Client: An arginine stands at the edge of a largely hydrophobic sheet on my target, a putative CRISPR-associated protein Cas2 from Rhodospirillales. What does that surface want from an 82-residue minibinder?

The target is: MIVICLSDTADRFHGFLRSVMLNVHPGVYVSMDLDKGSRERIWDILTRWWEAEPRGMVLMIHRDTRKSMDLDLRSLGAPKRTIVDYDDHYALRRKATE

The starting design is: DKKETPEERRLREFWEEIRRKAYEQLKEKNPDIDEKDLENMTEFLVYVMEKVMIYYPEYTYEEMLSILRKLVEEYSKWRKSQ

Structure prediction before any mutation:
């Protein structure tokens, strides 16, 4: 399973990911069938586009047997909130009302 | 630590509920799933939802559950096609 999240990127990022992945929620894309080679090619395309026009955020999460949790995370750009440290994730939830 | 703040307790309870939903929905949609695969996919889905929340802090609990449900559905469809 490969998951890619987009926020505030150019429309071409969404158009491209729709051609190779399933859009399960606004800005969230998933695929079960992409192999490692295809995943890396997708990431290279997104990276080149983002570097040419640095706008928005891209997050990719996938299984990676080289990692201790069989997981790897990659990102481009900053989250919608400033990442400060470990407490930043906790602080983000502090503002939610449930 | 039992002396966690109310905010820390809400956070812990939220992620415990997300984990429970992921596990239960995976098992419901995949009654024949191996327990090791169930545990591993549950951990993966919780990790994904955690990162989605960091990047989309405006998503509500119900929106988070909707994303989780869709991910479980796509995984389950894929398993059945194998």
């Amino acid at each position: 399973m490969i998951v890619i999240c987009l926020s505030d990127t150019a429309d071409r990022f969404h158009g491209f990911l729709r051609s190779v992945m399933l859009n399960v929620h606004p800005g969230v894309y998933v695929s079960m069938d992409l192999d490692k080679g295809s995943r890396e090619r997708i990431w290279d395309i997104l990276t080149r586009w983002w570097e040419a026009e640095p706008r928005g955020m891209v997050l990719m999460i996938h299984r990676d047997t080289r990692k201790s949790m069989d997981l790897d995370l990659r990102s481009l750009g900053a989250p919608k909130r400033t990442i400060v440290d470990y407490d930043d994730h906790y602080a983000l939830r502090r503002k939610a009302t449930e | 630590d039992k002396k966690e703040t109310p905010e820390e307790r809400r956070l812990r309870e939220f992620w415990e509920e997300i984990r429970r939903k992921a596990y239960e929905q995976l098992k419901e949609k995949n009654p024949d799933i191996d327990e090791k695969d169930l545990e591993n996919m549950t951990e993966f889905l919780v990790y994904v939802m955690e990162k989605v929340m960091i990047y989309y802090p405006e998503y509500t609990y119900e929106e988070m559950l909707s994303i989780l449900r869709k991910l479980v559905e796509e995984y389950s469809k894929w398993r059945k096609s194998q």

Consultant: The design lays its second and third helices, and the loop between them, across those strands. Every structure and outcome here is computed, and none is measured at the bench. Each round is built on the running best and compared with it. The residues that change are the binder's, and the partners they touch are the target's.

Client: First come L11R and E50A. Leu11, in helix 1, rests on Tyr90, while Glu50, in helix 2, has no steady partner. In which direction does the pair push predicted binding?

Consultant: Upward, so both enter the running best. Arg11 reaches Tyr86 as well as Tyr90, and Ala50 grazes Asp87 and Ala91. The pose shifts, and binder Glu63 gains a hydrogen bond to His25. Removing an acid near Asp87 may help, but neither change can take sole credit.

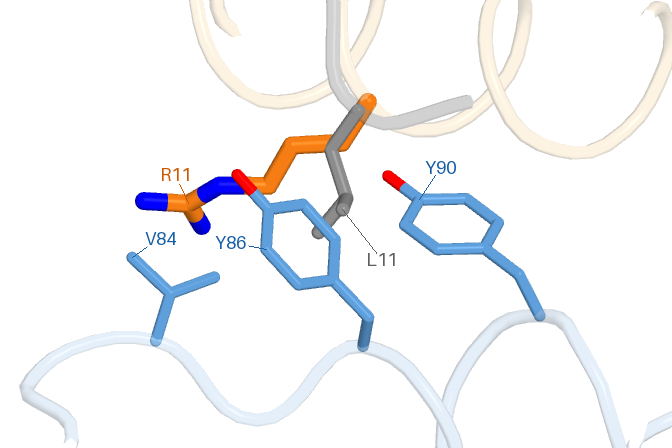
L11R near target Val84, Tyr86 and Tyr90, with the old binder laid onto the new pose, the old side chain gray, the new one orange and the target's residues blue. Throughout, dashed lines are the polar contacts of just the one model drawn; some don't hold up in repeat predictions, and the text doesn't count them.

Client: Glu74, in helix 3, lies against Leu22 and Val30. Claim: E74W is a better predicted binder than the running best. Agree or disagree?

Consultant: Disagree; it is predicted to bind far worse. The binder can no longer be placed reliably. The indole may be too bulky here, or the lost acid may matter.

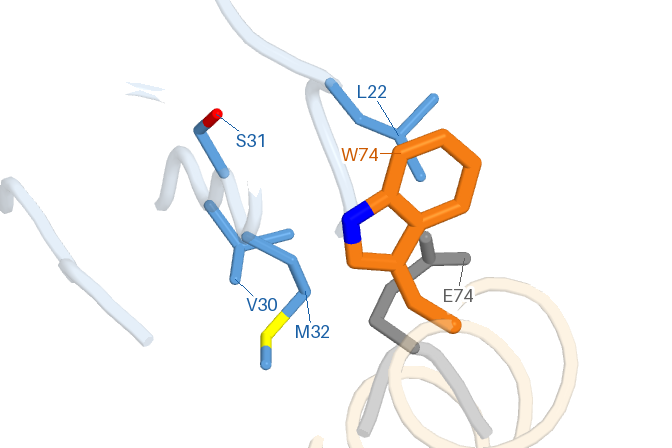
E74W beside target Leu22, Val30 and Met32.

Client: Asp37, in helix 2, only brushes Arg66. Verdict on D37E?

Consultant: Beneficial in the prediction, and it joins the running best. Glu37 forms a salt bridge with Arg63, the arginine at the sheet's edge, and binder Met41 settles against that residue too. The extra methylene probably gives the carboxylate the reach it needs.

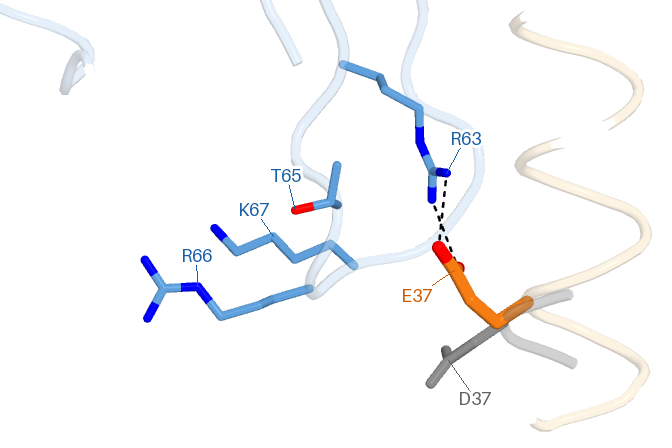
D37E with target Arg63, Thr65, Arg66 and Lys67.

Client: Tyr55, in helix 2, covers Met57, Leu59 and Pro79, and Tyr75, in helix 3, skims Met1 and Met32. Does Y55S with Y75M sacrifice binding strength?

Consultant: Yes, a great deal of predicted strength is sacrificed. Met75 meets Met1 and Met32, but Ser55 hardly reaches the sheet, the pose moves and the Arg63 bridge breaks. Serine may leave a hydrophobic patch uncovered, though either change could be responsible.

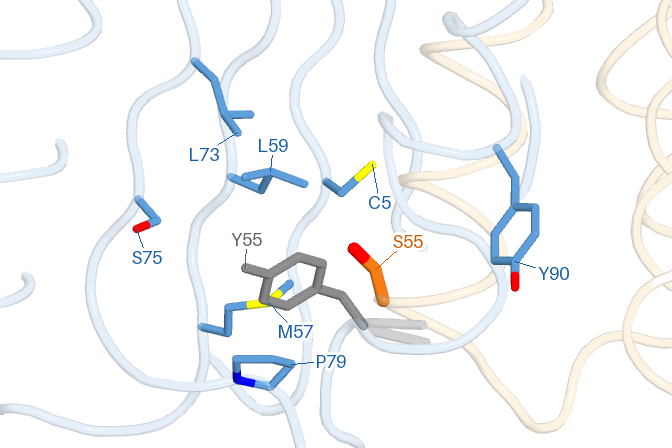
Y55S among target Cys5, Met57, Leu59 and Pro79.

Client: E37I replaces the glutamate paired with Arg63. Which way does it push binding?

Consultant: Steeply downward in the prediction, with no trustworthy pose. Isoleucine cannot form a salt bridge, which supports the idea that this charge pair helps position the binder.

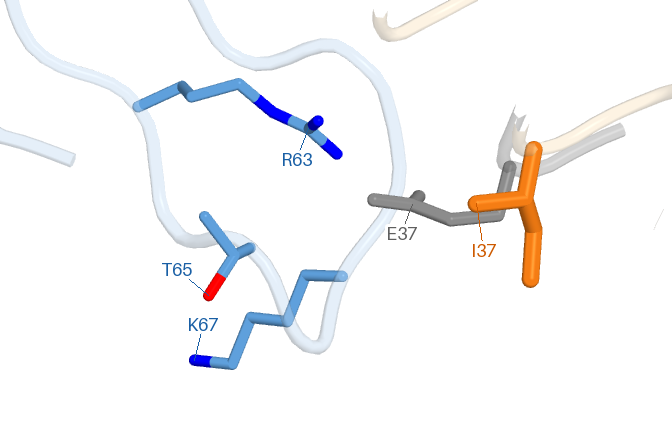
E37I laid onto the earlier design's pose, near target Arg63, Thr65 and Lys67.

Client: Met53, in helix 2, has no consistent contact. Lys70, in helix 3, leans on Val24 and hydrogen-bonds to its backbone. Claim: M53F with K70I binds better than the running best. Agree or disagree?

Consultant: Disagree; modelled binding is worse. Phe53 finds Arg81, and Ile70 still touches Val24 but has no amine for the hydrogen bond. That loss is a plausible cause, though the changes are not separated.

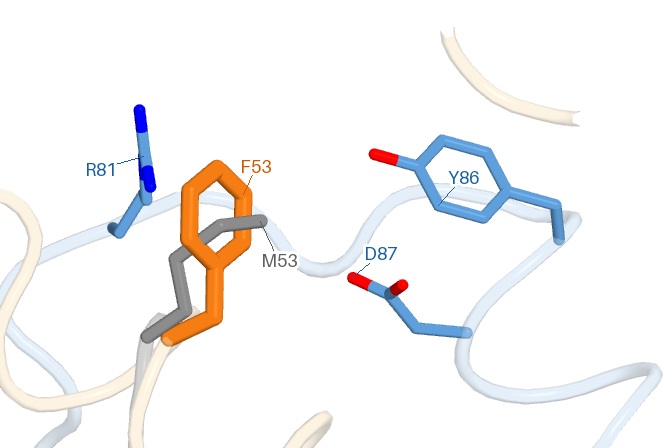
M53F near target Arg81, Tyr86 and Asp87.

Client: Back to Glu74, against Leu22 and Val30. Verdict on E74M?

Consultant: Detrimental, as computed. Methionine keeps the same partners, yet the pose shifts. Since tryptophan also fares badly, glutamate's polar end may be useful, although the contacts do not show how.

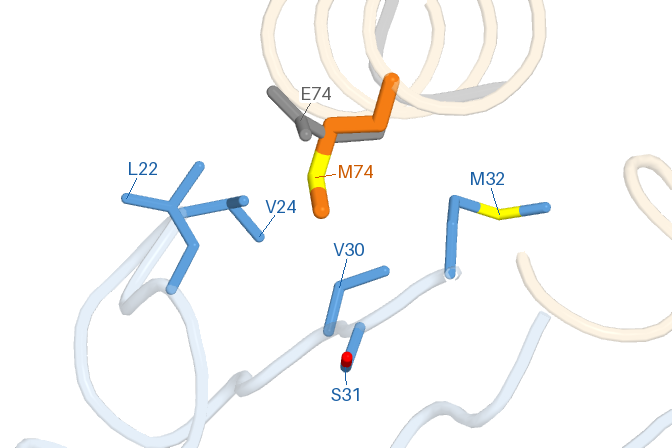
E74M beside target Leu22, Val24 and Val30.

Client: Asn40, in helix 2, touches Met69. Does N40Y sacrifice binding strength?

Consultant: No, predicted strength is preserved. Tyr40 keeps Met69, adds Arg63 and hydrogen-bonds to the backbone of Asp70. Contacts lost elsewhere may offset these gains. A tie leaves the running best as it is.

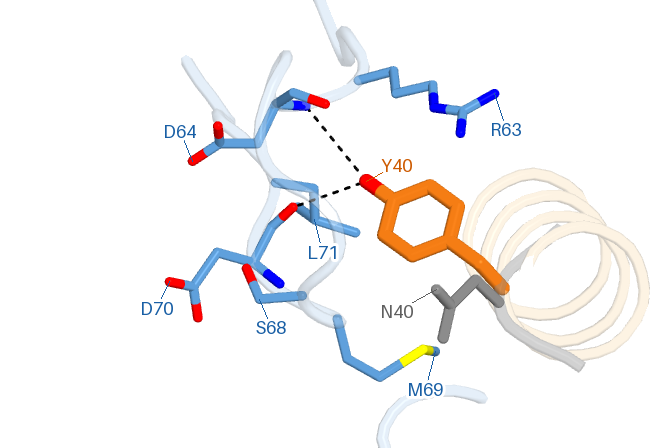
N40Y with target Arg63, Met69 and Asp70.

Client: Its neighbour Met41 sits against Met1 and Arg63. In which direction does M41V push predicted binding?

Consultant: Downward. Valine loses Met1 and scarcely reaches Arg63. In this design, the longer side chain may help close the edge of the interface.

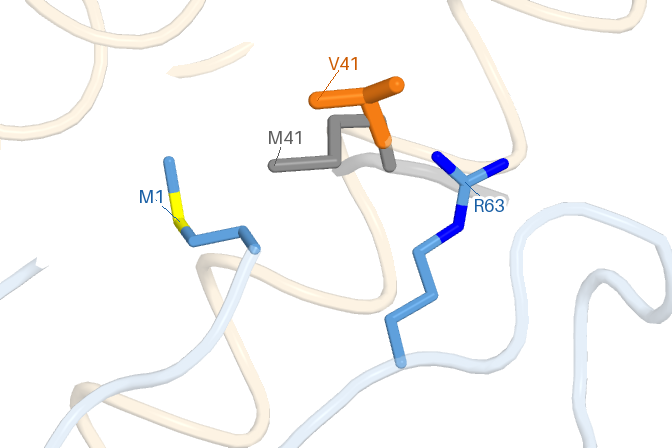
M41V beside target Met1 and Arg63.

Client: Tyr56, in the loop, lies on Cys5, Leu6 and Ser7, hydrogen-bonding to the backbone there. Trp78, in helix 3, contacts Met32 and Thr65. Claim: Y56V with W78L makes a better binder. Agree or disagree?

Consultant: Disagree; it is predicted to be about equal. Val56 makes only glancing contact, without those hydrogen bonds, and Leu78 retains Met32. A new backbone hydrogen bond between binder Ile54 and target Arg81 may compensate.

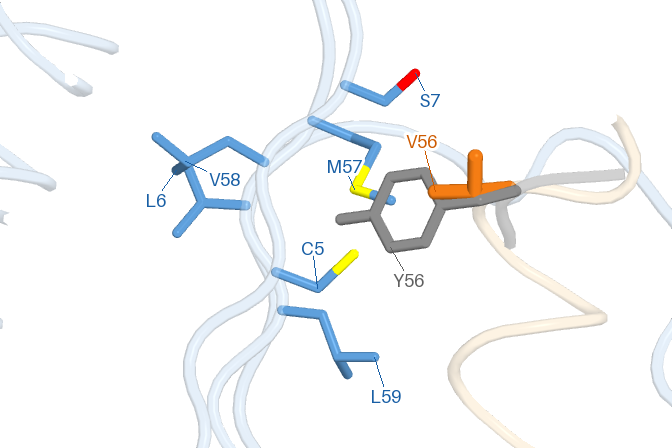
Y56V near target Cys5, Leu6, Ser7 and Met57.

Client: Ala50 just grazes Asp87. Verdict on A50N?

Consultant: Neutral in the prediction. The pose shifts and Asn50 finds no lasting partner, suggesting that this side chain contributes little directly.

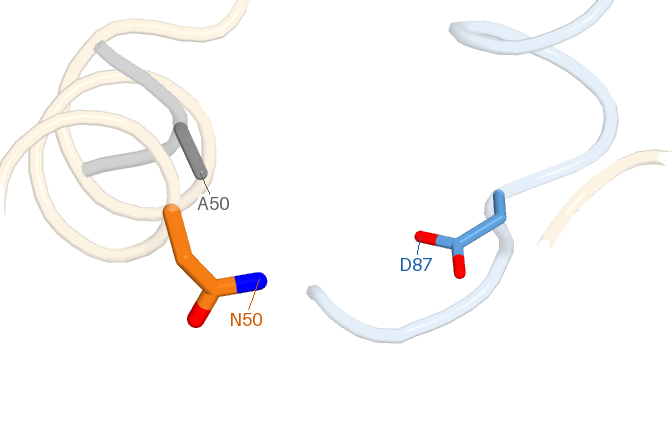
A50N near target Asp87.

Client: In the running best, Arg11 only brushes Val84. Does R11K sacrifice binding strength?

Consultant: No, computed strength is preserved. Lys11 holds no steady contact, but it keeps the charge, and there is probably little packing to lose.

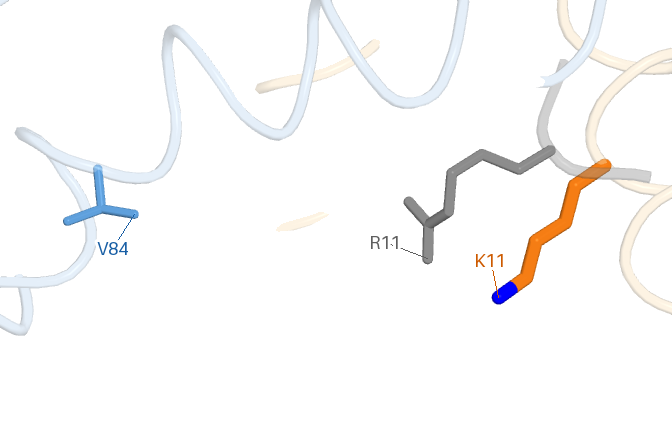
R11K near target Val84.

Client: Phe44, in helix 2, sits among Met1, Ile61, His62, Arg63, Met69 and Leu71. Where does F44V push predicted binding?

Consultant: Far downward, and no dependable pose emerges. The ring appears to be a central anchor, filling a space that valine is too small to span.

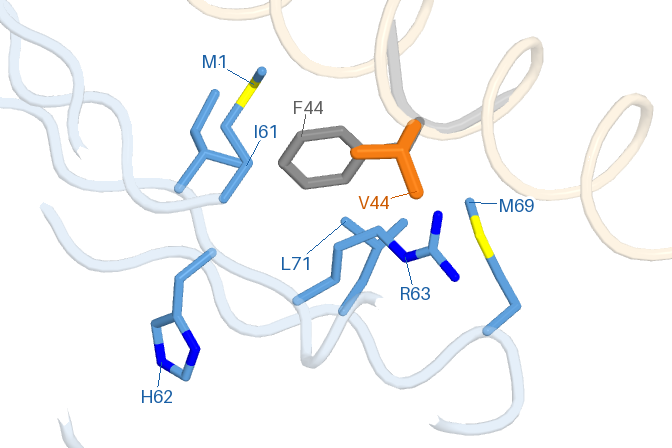
F44V laid onto the earlier design's pose, among target Met1, Ile61, His62, Arg63, Met69 and Leu71.

Client: Tyr55 still covers Met57, Leu59 and Pro79. Claim: the Y55L variant is a better binder than the running best. Agree or disagree?

Consultant: Agree, it is predicted to bind far better, and it becomes the running best. Leu55 keeps Met57 and nestles against Cys5 and Ser7, while binder Tyr56 picks up Val28. A compact hydrophobic side chain seems to fit this part of the sheet better than the long phenol, while offering bulk that serine lacks.

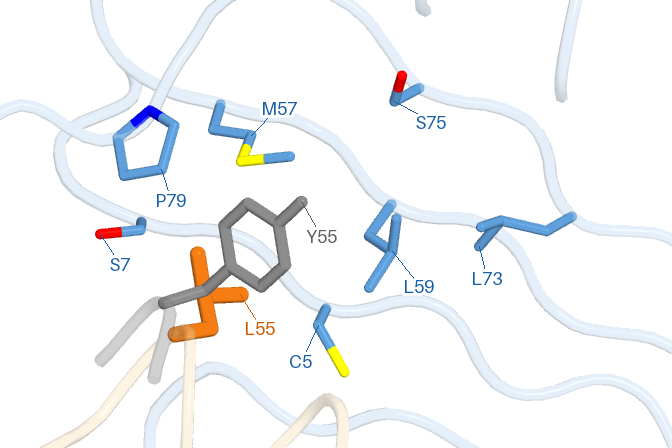
Y55L among target Cys5, Ser7, Met57, Leu59 and Pro79.

Client: Tyr75 now rests on Met32. Verdict on Y75V?

Consultant: Strongly detrimental, as modelled. Val75 still touches Met32, but binder Glu37 loses its bridge, and binder Met41 leaves Met1 and Arg63. The ring may support that arrangement indirectly, since the same contacts vanish in the variant containing Y75M.

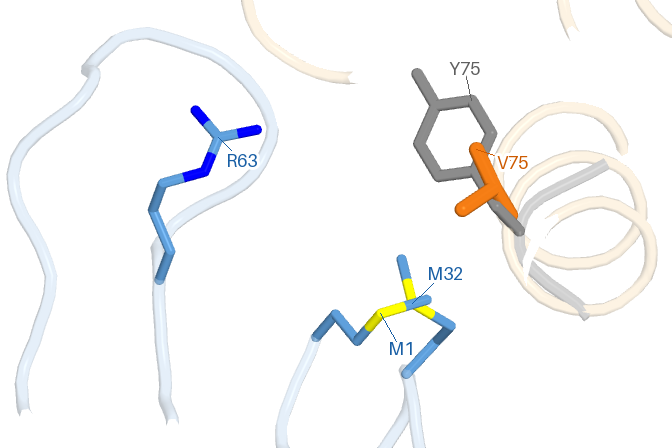
Y75V with target Met1, Met32 and Arg63.

Client: Glu43, in helix 2, forms a salt bridge with Arg93. Does E43D sacrifice binding strength?

Consultant: No, strength is expected to hold. The shorter Asp43 gives up the bridge and merely skims Leu92, Arg94 and Lys95, so this charge pair seems dispensable.

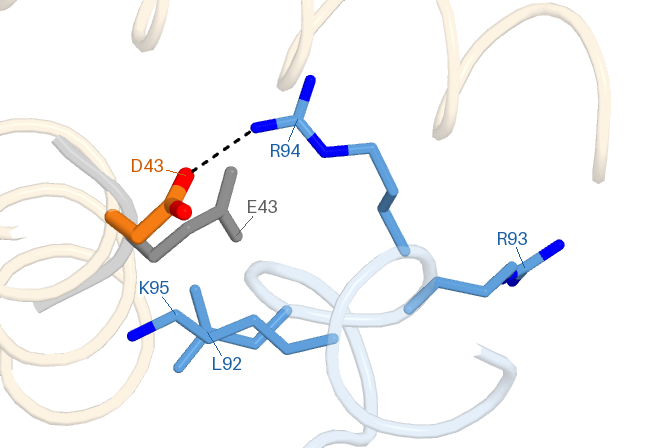
E43D near target Leu92, Arg93, Arg94 and Lys95.

Client: E43Q gives that same partner of Arg93 an amide instead. In which direction does it push predicted binding?

Consultant: Nowhere; it stays about level. Gln43 hydrogen-bonds to the backbone of Ala91 and touches Leu92. This end of the target apparently accepts several polar arrangements.

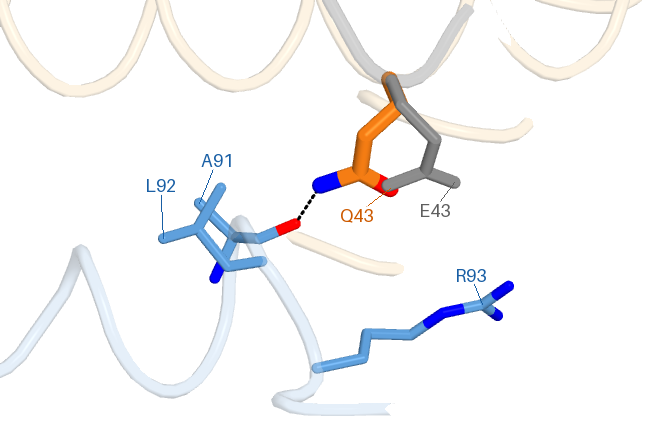
E43Q near target Ala91, Leu92 and Arg93.

Client: In helix 2, Val46 has no regular partner, while Ile54 lies against Ile83 and Tyr86. Verdict on V46F with I54V?

Consultant: Detrimental in the prediction. Phe46 gains Tyr90 and Leu92, while Val54 keeps Tyr86 but loses Ile83. The cost could come from that lost packing or from accommodating the new ring.

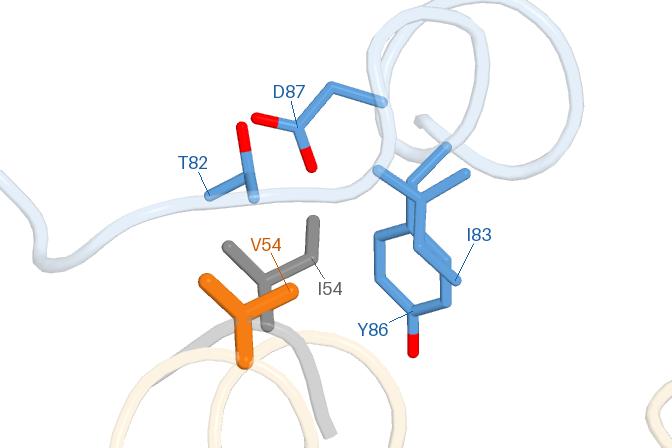
I54V beside target Ile83 and Tyr86.

Client: Met41 still touches Met1 and Arg63 now that the binder carries Leu55. Does M41V sacrifice strength in this setting?

Consultant: No, predicted strength is preserved, though the change is not kept. Valine again makes only faint contact with Arg63. Perhaps the better fit at Leu55 makes that loss affordable, so a change has to be judged within the design that carries it.

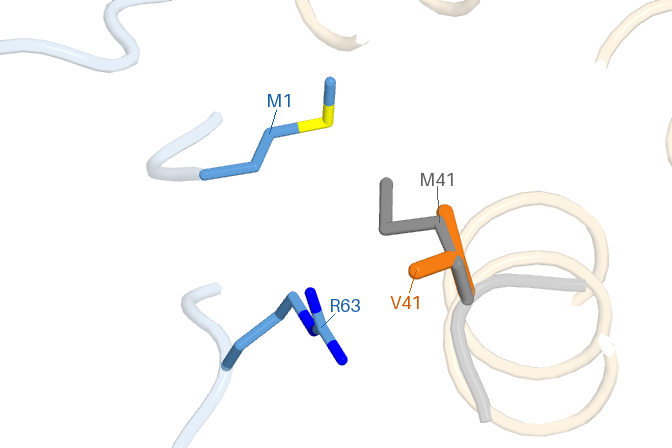
M41V with target Met1 and Arg63.

Client: Which design comes out best overall?

Consultant: The one carrying L11R, D37E, E50A and Y55L. It is predicted to bind far better than the start, with a confidently modelled interface.

Its sequence is: DKKETPEERRRREFWEEIRRKAYEQLKEKNPDIDEKELENMTEFLVYVMAKVMILYPEYTYEEMLSILRKLVEEYSKWRKSQ

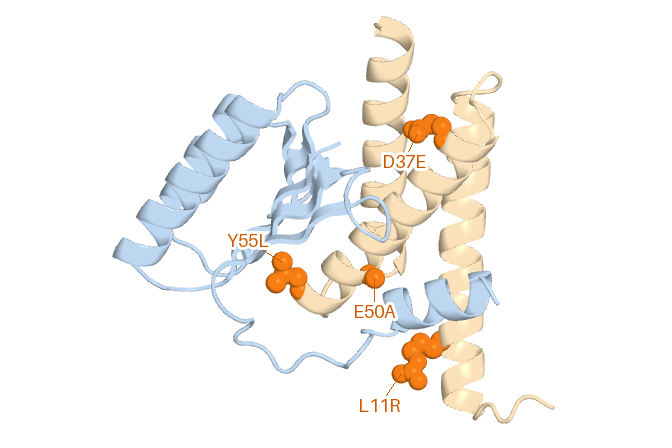
The whole final complex, target pale blue and binder pale orange, with the side chains that differ from the start as orange spheres.

Client: So what does this target want from a binder?

Consultant: The predictions favor well-fitted hydrophobic packing across the sheet, with a salt bridge at its edge. That means a large ring at binder position 44, against target Met1, Ile61 and Leu71, and a compact leucine at 55, against target Cys5, Ser7 and Met57. Position 37 does best with an acid long enough to reach target Arg63. In helix 3, they favor keeping binder Glu74 and Tyr75. Binder Ile54 and Lys70 also look worth keeping, though that evidence comes from paired changes.

Binder positions 11, 40, 43 and 50 tolerate the polar alternatives tried, 56 and 78 tolerate being trimmed together, and the need for methionine at 41 depends on the design. The predictions argue against shrinking 44 or 75 to valine, putting hydrophobic residues at 37 or 74, or assuming that an added contact means tighter binding.